# Swaps in a minibinder against a PIN-family toxin

A tyrosine sat on a helical face of the target, among aliphatic side chains and near a cluster of arginines. The target was a putative PIN-family toxin component of a toxin-antitoxin system from an Elusimicrobiota bacterium, possibly a single domain of it. Nothing was measured: all structures and binding effects were computational predictions.

Target sequence: MVKQYKIVIDTNVWISAVRSRGICRDIIRLCIMRHKIFSCEFIVNEIREKLIKKFKVKEKTVELLCEYITKVAIITKYNLDSLPNICKDKDDNHILACCLKAEADWLITGDYELLELKEYKKTKIASPREFLNRLLKQK

Starting binder, 66 residues: MSLKKEKKKLKKLFKKIRKKGKLSKQEYLMLFFNYIQYIFAKGGDLDDDSKKQKKNIKKIYKKIKN

Here is the predicted structure of the unmutated complex.
Amino acid sequence: MVKQYKIVIDTNVWISAVRSRGICRDIIRLCIMRHKIFSCEFIVNEIREKLIKKFKVKEKTVELLCEYITKVAIITKYNLDSLPNICKDKDDNHILACCLKAEADWLITGDYELLELKEYKKTKIASPREFLNRLLKQK
Amino acid sequence: MSLKKEKKKLKKLFKKIRKKGKLSKQEYLMLFFNYIQYIFAKGGDLDDDSKKQKKNIKKIYKKIKN
């Protein structure tokens, strides 16, 4: 049996994957076929807000993507009263809480603050490129 | 973003799935992901063609799941 990873995918990785061809899209394809994707309401809401407000995507289309994510990912519910207090950006602490609740093997993100941690508990934190490179080296 | 490429990719995937006659959960999720890519390549509009493609995806899922 080939190892199936539990993977949390950060907000901007999702947005990049749906908006353009590239490594983010390829990673989500790989995860759909081979791994388990975990997410949380915080990430889904952040995607919604960014697509509507920053990228001016119509609300009905944004809801289509959000509904898809809740079908492809397992949505975790972590305790808001016990968020990690590690990142200066409080929003990033929500992502770490999601990873902990999901017992994620990997967090895939482009966020510099999260990447500087390198890991959180059992979760390895990688950029899309680093994640793909490390998978190519594993057998 | 190339609308023609995304539409062609979606049509190729439809064709492969119909010829195969089987649809796994992962293949359905992949088909729907390609549909979303097509919608975003169109600028995010849910026009009549977009709605037709969604119905086609749902029909394939129902037919093969049995």

The tyrosine was target Y68, and the binder's second helix lay against it. Each mutant carried one or more swaps in the binder and was compared with the parent, the best design up to that point.

## The central helix and the arginine cluster

F33V with I36A was likely a large setback for predicted binding. Binder F33 had packed against target R25, I28, R29, I32 and Y68, and binder I36 against target V18, L65 and Y68. The mutant could not be placed reliably, perhaps because shrinking both side chains hollowed out the interface.

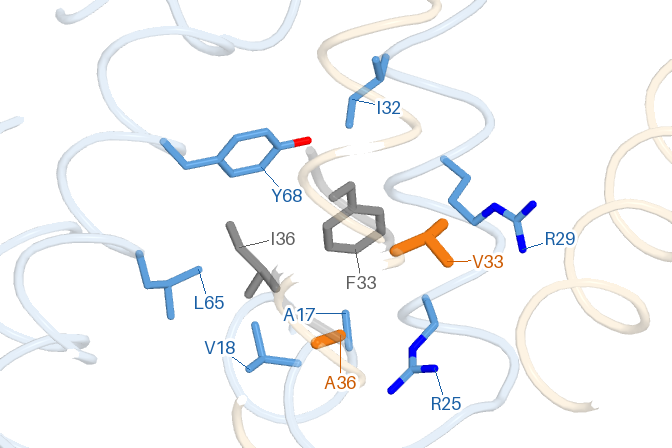
F33V and I36A near target V18, R25, R29, I32, L65 and Y68, with old side chains gray, new ones orange and target residues blue. Throughout, dashed lines are the polar contacts of just the one model drawn; only those that persist from model to model count as bonds in the text.

After Q26A, I36R and D45T, the binder was predicted to hold on far more loosely than the parent, with no dependable pose. Binder Q26 had touched target M33, and binder D45 had paired with target K58. Removing that acid could have hurt, as could putting a charged arginine into the nonpolar site at position 36.

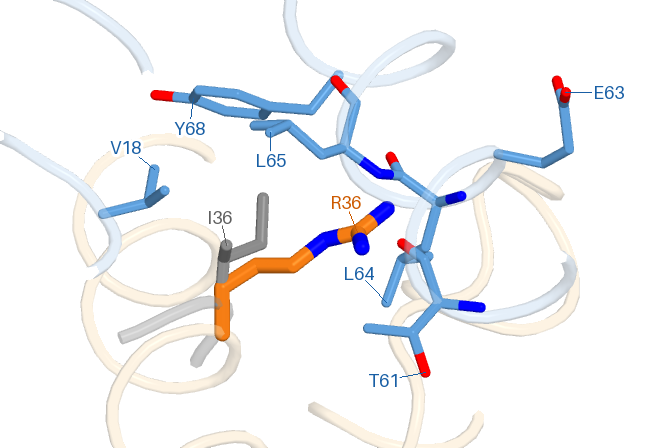
I36R, laid onto the parent's pose, near target V18, L64, L65 and Y68.

The predicted consequence of E6W, Q26R and F33L was weakened binding. Binder E6 had formed salt bridges with target R21 and R25, which tryptophan could not do, and leucine offered less packing surface than F33. The pose was uncertain, and no single swap could be blamed.

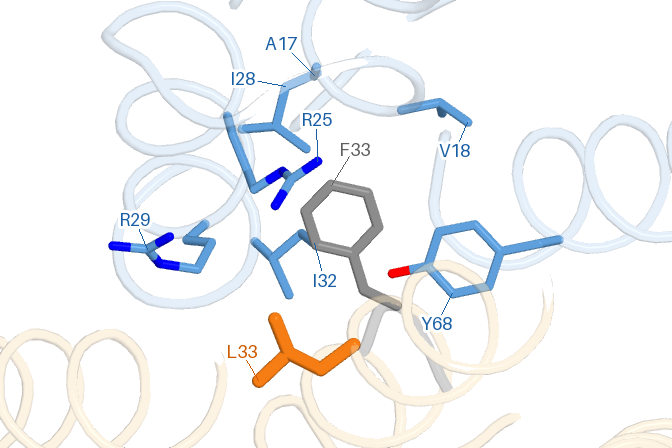
F33L among target V18, R25, I28, R29, I32 and Y68.

Mutant E6L showed a large loss in computed affinity and no trustworthy binding mode. This lone swap suggested that the parent relied on an acid facing target R21 and R25.

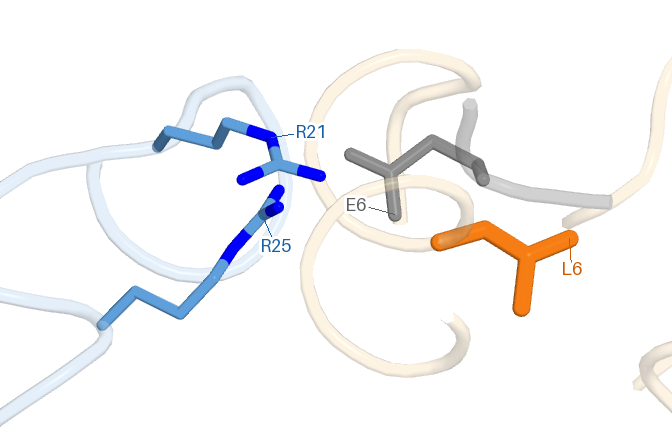
E6L, laid onto the parent's pose, beside target R21 and R25.

Set against the parent, the I39L and F40Y mutant was predicted to bind more weakly. Binder I39 had only grazed target T61, whereas binder F40 had nestled among target V18, R19, L51, V57 and T61. A hydroxyl may have suited that largely nonpolar pocket poorly, but the placement was too uncertain to tell.

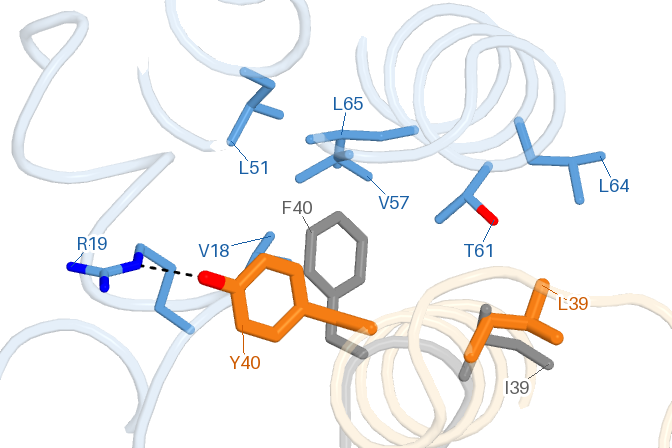
I39L and F40Y near target V18, R19, L51, V57, T61 and L64.

Taken together, E6Y and M30L appeared to disfavor binding in the model. Binder Y6 made no lasting contact in place of the salt bridges, while binder L30 kept methionine's packing against target R29, I32 and M33. The lost charge was a plausible cause, though leucine could have contributed.

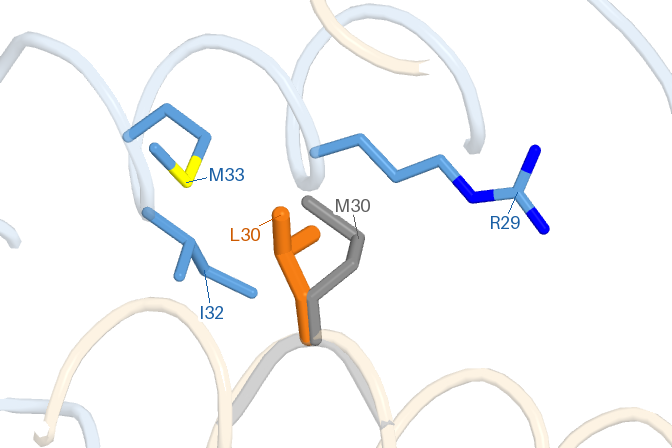
M30L against target R29, I32 and M33.

E6Q was likely a large setback, with much weaker predicted binding and no settled pose. Glutamine kept glutamate's size and could still hydrogen-bond, so the negative charge itself seemed to be what target R21 and R25 required of this parent.

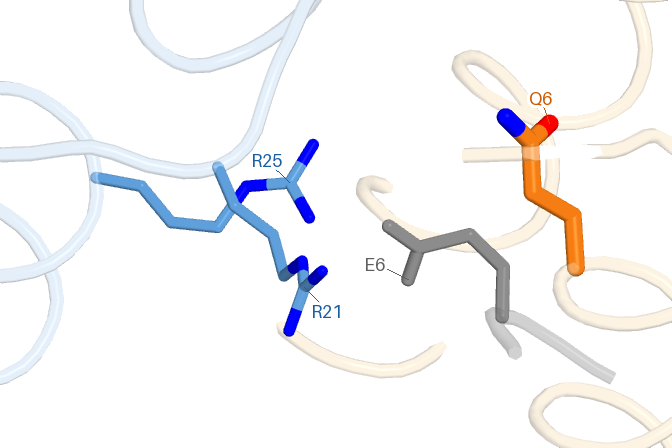
E6Q, laid onto the parent's pose where needed, beside target R21 and R25.

## The leucine and tyrosine face and its surroundings

After I39V and S50D, the binder was predicted to hold on more tightly than the parent. Binder V39 packed against target T61 and L64, where isoleucine had only brushed T61, and position 50 stayed clear of the target. Binder I36 traded target V18 for L64, binder F40 gained target L65, and binder G44 lost its backbone hydrogen bond to target T61. The shorter valine may have let the helix settle, though its effect was not isolated. This mutant became the parent.

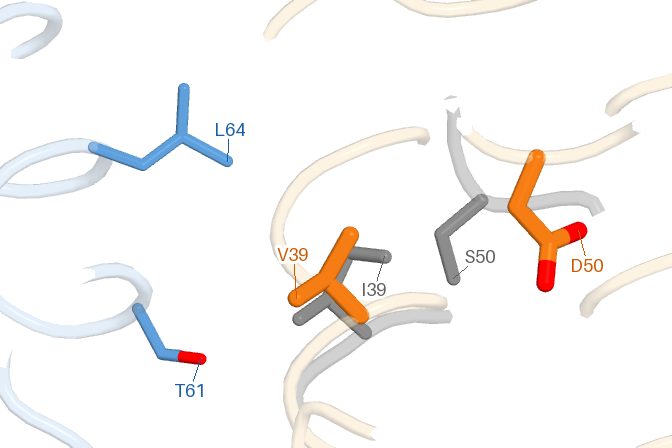
I39V and S50D, with target T61 and L64.

The expected consequence of K52E was preserved binding. Neither lysine nor glutamate at this third-helix position engaged the target steadily, which probably explained why reversing the charge mattered little. The swap was not kept.

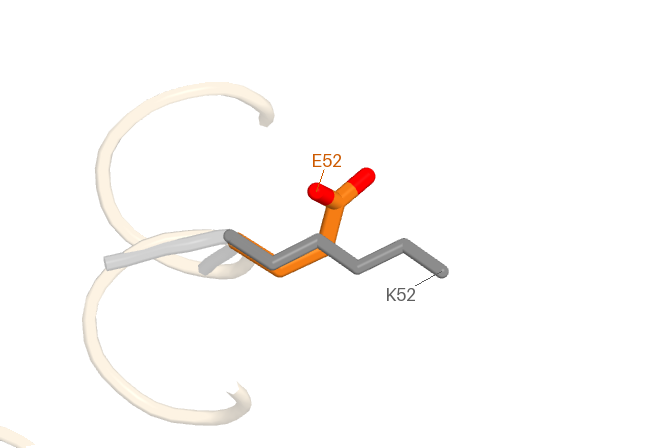
K52E, with no target residue close enough to draw.

The mutant with K5D, F33V and G44K showed a large loss in computed affinity and could not be positioned with confidence. Binder K5 had only skimmed target R21, and binder G44 target K58 and T61. Losing the well-packed ring of binder F33 was again a suspect, although a new lysine near target K58 could also have been repelled.

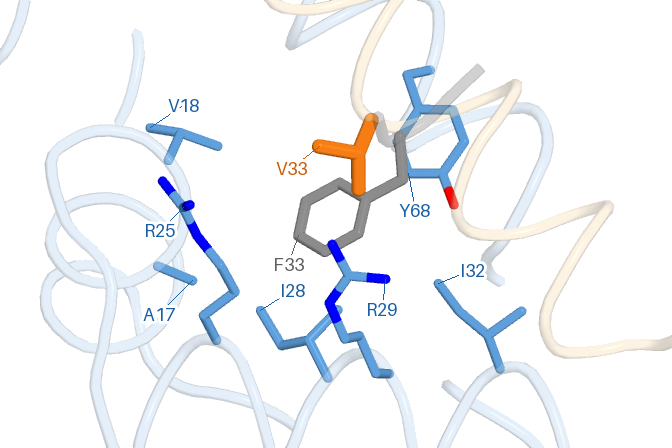
F33V, laid onto the parent's pose, near target R25, I28, R29, I32 and Y68.

Against the parent, the Y35K, I36Y and V39I mutant was predicted to bind far more weakly, without a clear pose. The original binder residues had all rested on target L64, with I36 also reaching target L65 and Y68. A bulky ring at 36 may have crowded this patch, while the other swaps added a charge and undid the valine.

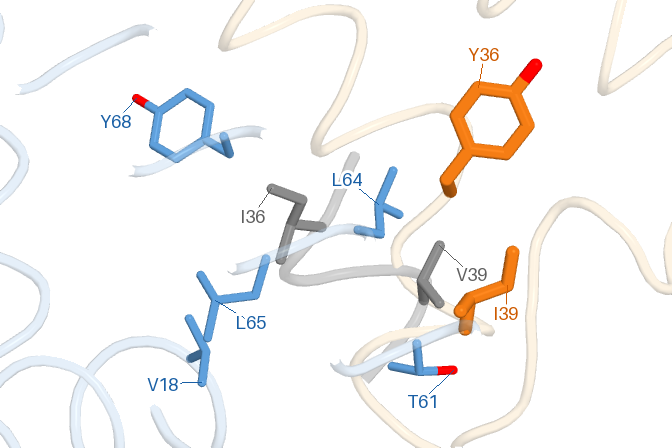
I36Y and V39I, laid onto the parent's pose, near target T61, L64, L65 and Y68.

Together, M30W and D45W appeared strongly to disfavor modelled binding, and no reliable complex emerged. Tryptophan may have been too large for the place of binder M30 against target R29, I32 and M33, and at 45 it could not replace the salt bridge to target K58.

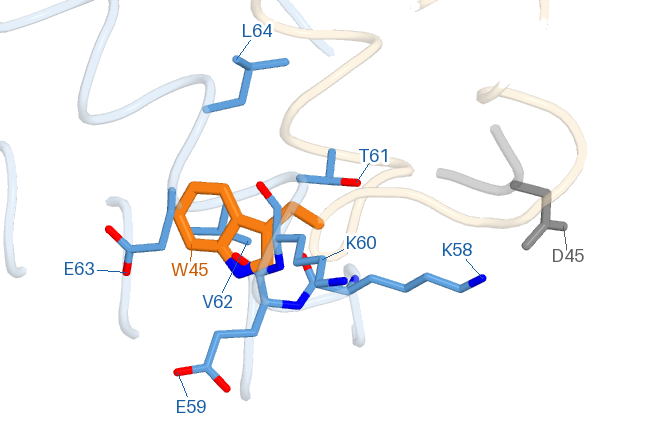
D45W, laid onto the parent's pose, near target K58, E59, K60 and T61.

F32I was likely an improvement in predicted binding. Binder F32 had spread across target L64, Y68 and K71, whereas isoleucine touched only Y68. However, binder Y61 now packed against target E67 and Y68, and binder F33 reached target V18, so the smaller side chain may have made room for its neighbors. The gain came even though binder E6 lost its salt bridges, which were evidently not essential in every setting. This mutant became the parent.

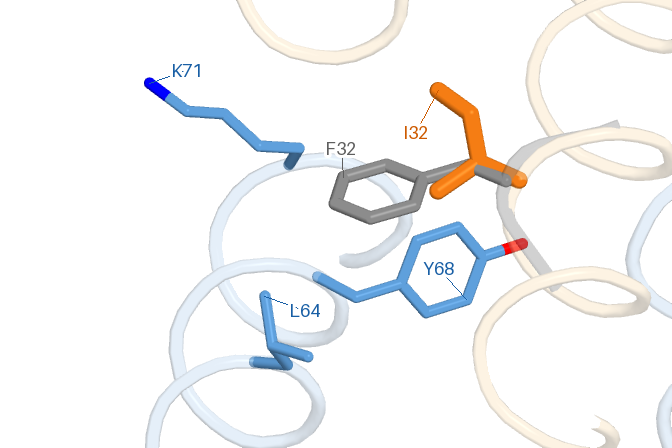
F32I beside target L64, Y68 and K71.

## The first helix and the nonpolar center

After L3V, K9Q and R18K, the binder was expected to hold on more tightly than the parent. Positions 3 and 18 had no steady target contact before or after, and binder Q9 lightly touched target R21. Binder E6 regained its salt bridges to target R21 and R25. Removing a positive charge near those arginines may have helped, but the swaps were not tested separately. All three were carried forward in the new parent.

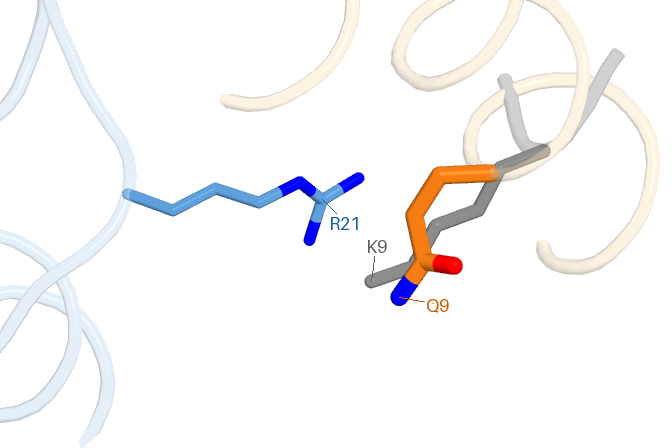
K9Q near target R21, with the old binder laid onto the new pose.

The predicted consequence of Q37L was essentially unchanged binding. Leucine kept glutamine's packing against target R25 and added target V18, but binder F33 lost its own contact with V18. The changes may have cancelled, and the parent stayed.

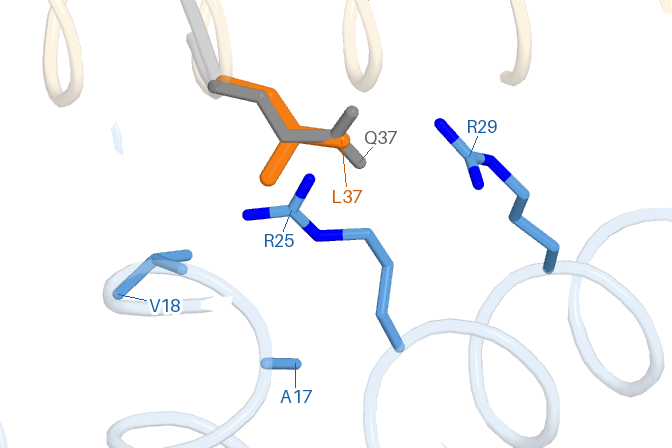
Q37L near target A17, V18, R25 and R29.

The mutant with F33L, V39I and K54R showed a loss in computed affinity, and its pose shifted. Binder L33 lay against target A17, V18 and R25, having left target I28, R29, I32 and Y68. Binder I39 lost hold of target T61 and L64. Binder R54 kept lysine's contact with target L64, reached target K60 and hydrogen-bonded to target T61, apparently too little compensation.

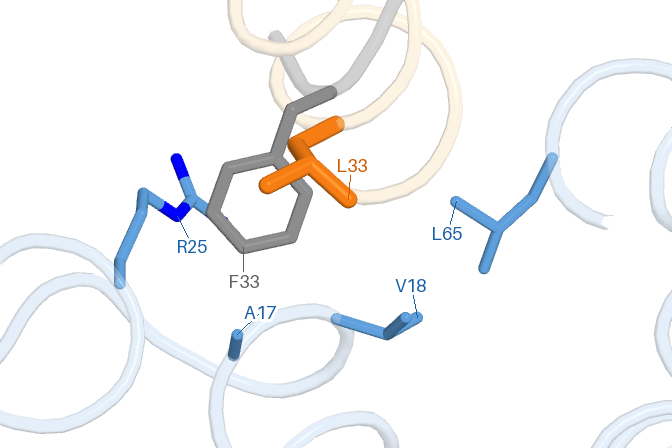
F33L near target A17, V18, R25 and L65, with the old binder laid onto the new pose.

Compared with the parent, the I36S mutant was predicted to bind far more weakly. Serine still touched target Y68 but no longer reached target L64 or L65, and binder L29 lost its backbone hydrogen bond to target Y68. A small polar residue probably left the nonpolar patch unfilled, consistent with the earlier mutant carrying alanine there.

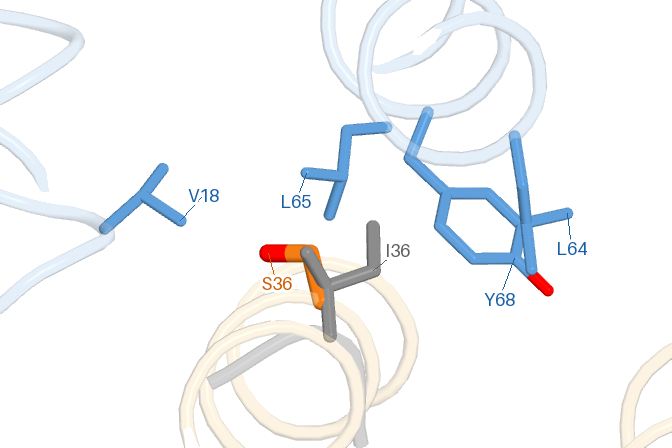
I36S near target V18, L64, L65 and Y68.

Taken together, M30L and I57L appeared to disfavor predicted binding. Binder L30 again kept the contacts with target R29, I32 and M33, and position 57 stayed off the target. Binder K54 slipped from target L64, but otherwise the contacts did not explain the loss.

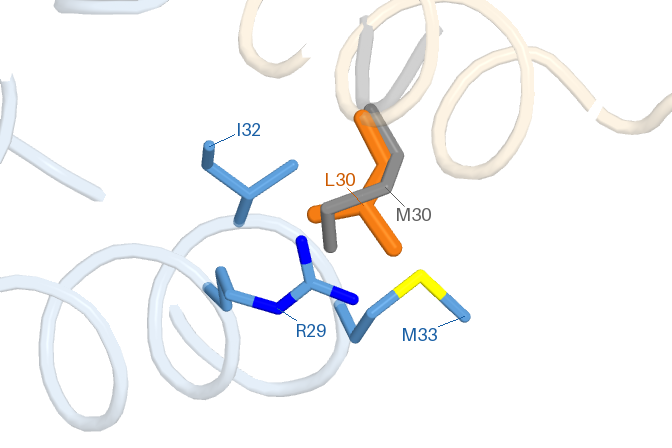
M30L beside target R29, I32 and M33.

The combination of Q37E, F40W and G44T was likely a setback for predicted binding. Binder E37 added salt bridges to target R25 and R29, and binder W40 kept phenylalanine's partners while reaching target R19. Binder T44 lost glycine's faint contacts. Meanwhile, binder L29, I36 and V39 lost packing against target Y68, L65 and T61, respectively. The larger ring may have propped the helix away, though no swap was isolated.

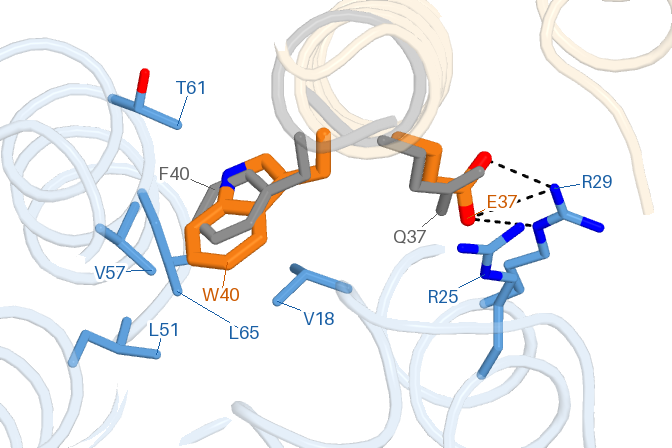
Q37E and F40W among target V18, R25, R29, L51, V57, T61 and L65.

## The whole interface

The best design carried L3V, K9Q, R18K, F32I, I39V and S50D. Its predicted binding was far stronger than that of the starting binder, and its interface was modelled with confidence.

Best design: MSVKKEKKQLKKLFKKIKKKGKLSKQEYLMLIFNYIQYVFAKGGDLDDDDKKQKKNIKKIYKKIKN

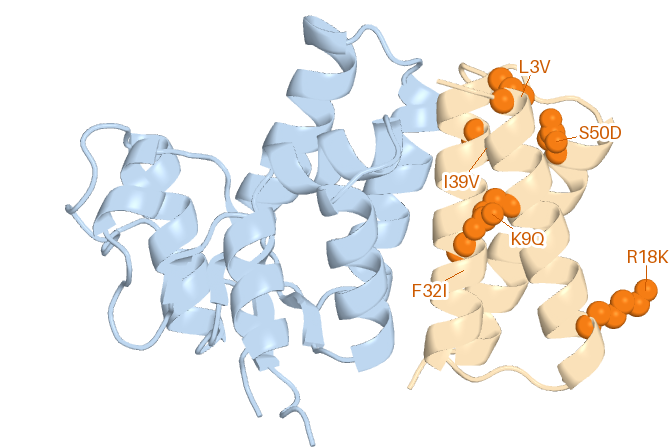
The whole complex, with the target pale blue, the binder pale orange and side chains that differ from the start as orange spheres.

The predictions favored a closely fitted, nonpolar second helix. At its center, binder F33 covered target V18, I28, R29, I32 and Y68, binder I36 lay on target L64, L65 and Y68, and binder F40 filled the pocket by target L51 and V57. Modest branched side chains suited binder positions 32 and 39. Binder L29 and Y61 added packing against target Y68, and methionine was preferred at binder position 30, although it was never varied alone.

Around the rim, the models favored complementary charge: binder E6 facing target R21 and R25, binder D45 facing target K58, and binder K58 facing target E67. A neutral residue at binder position 9 may also have helped, while positions 37 and 52 tolerated the lone swaps tried.

The clearest things to avoid, by these predictions, were losing the acid at binder position 6 and putting a small polar residue at 36. Mutants that shrank binder F33 or enlarged binder M30, I36 or F40 also fared worse, though always alongside other swaps.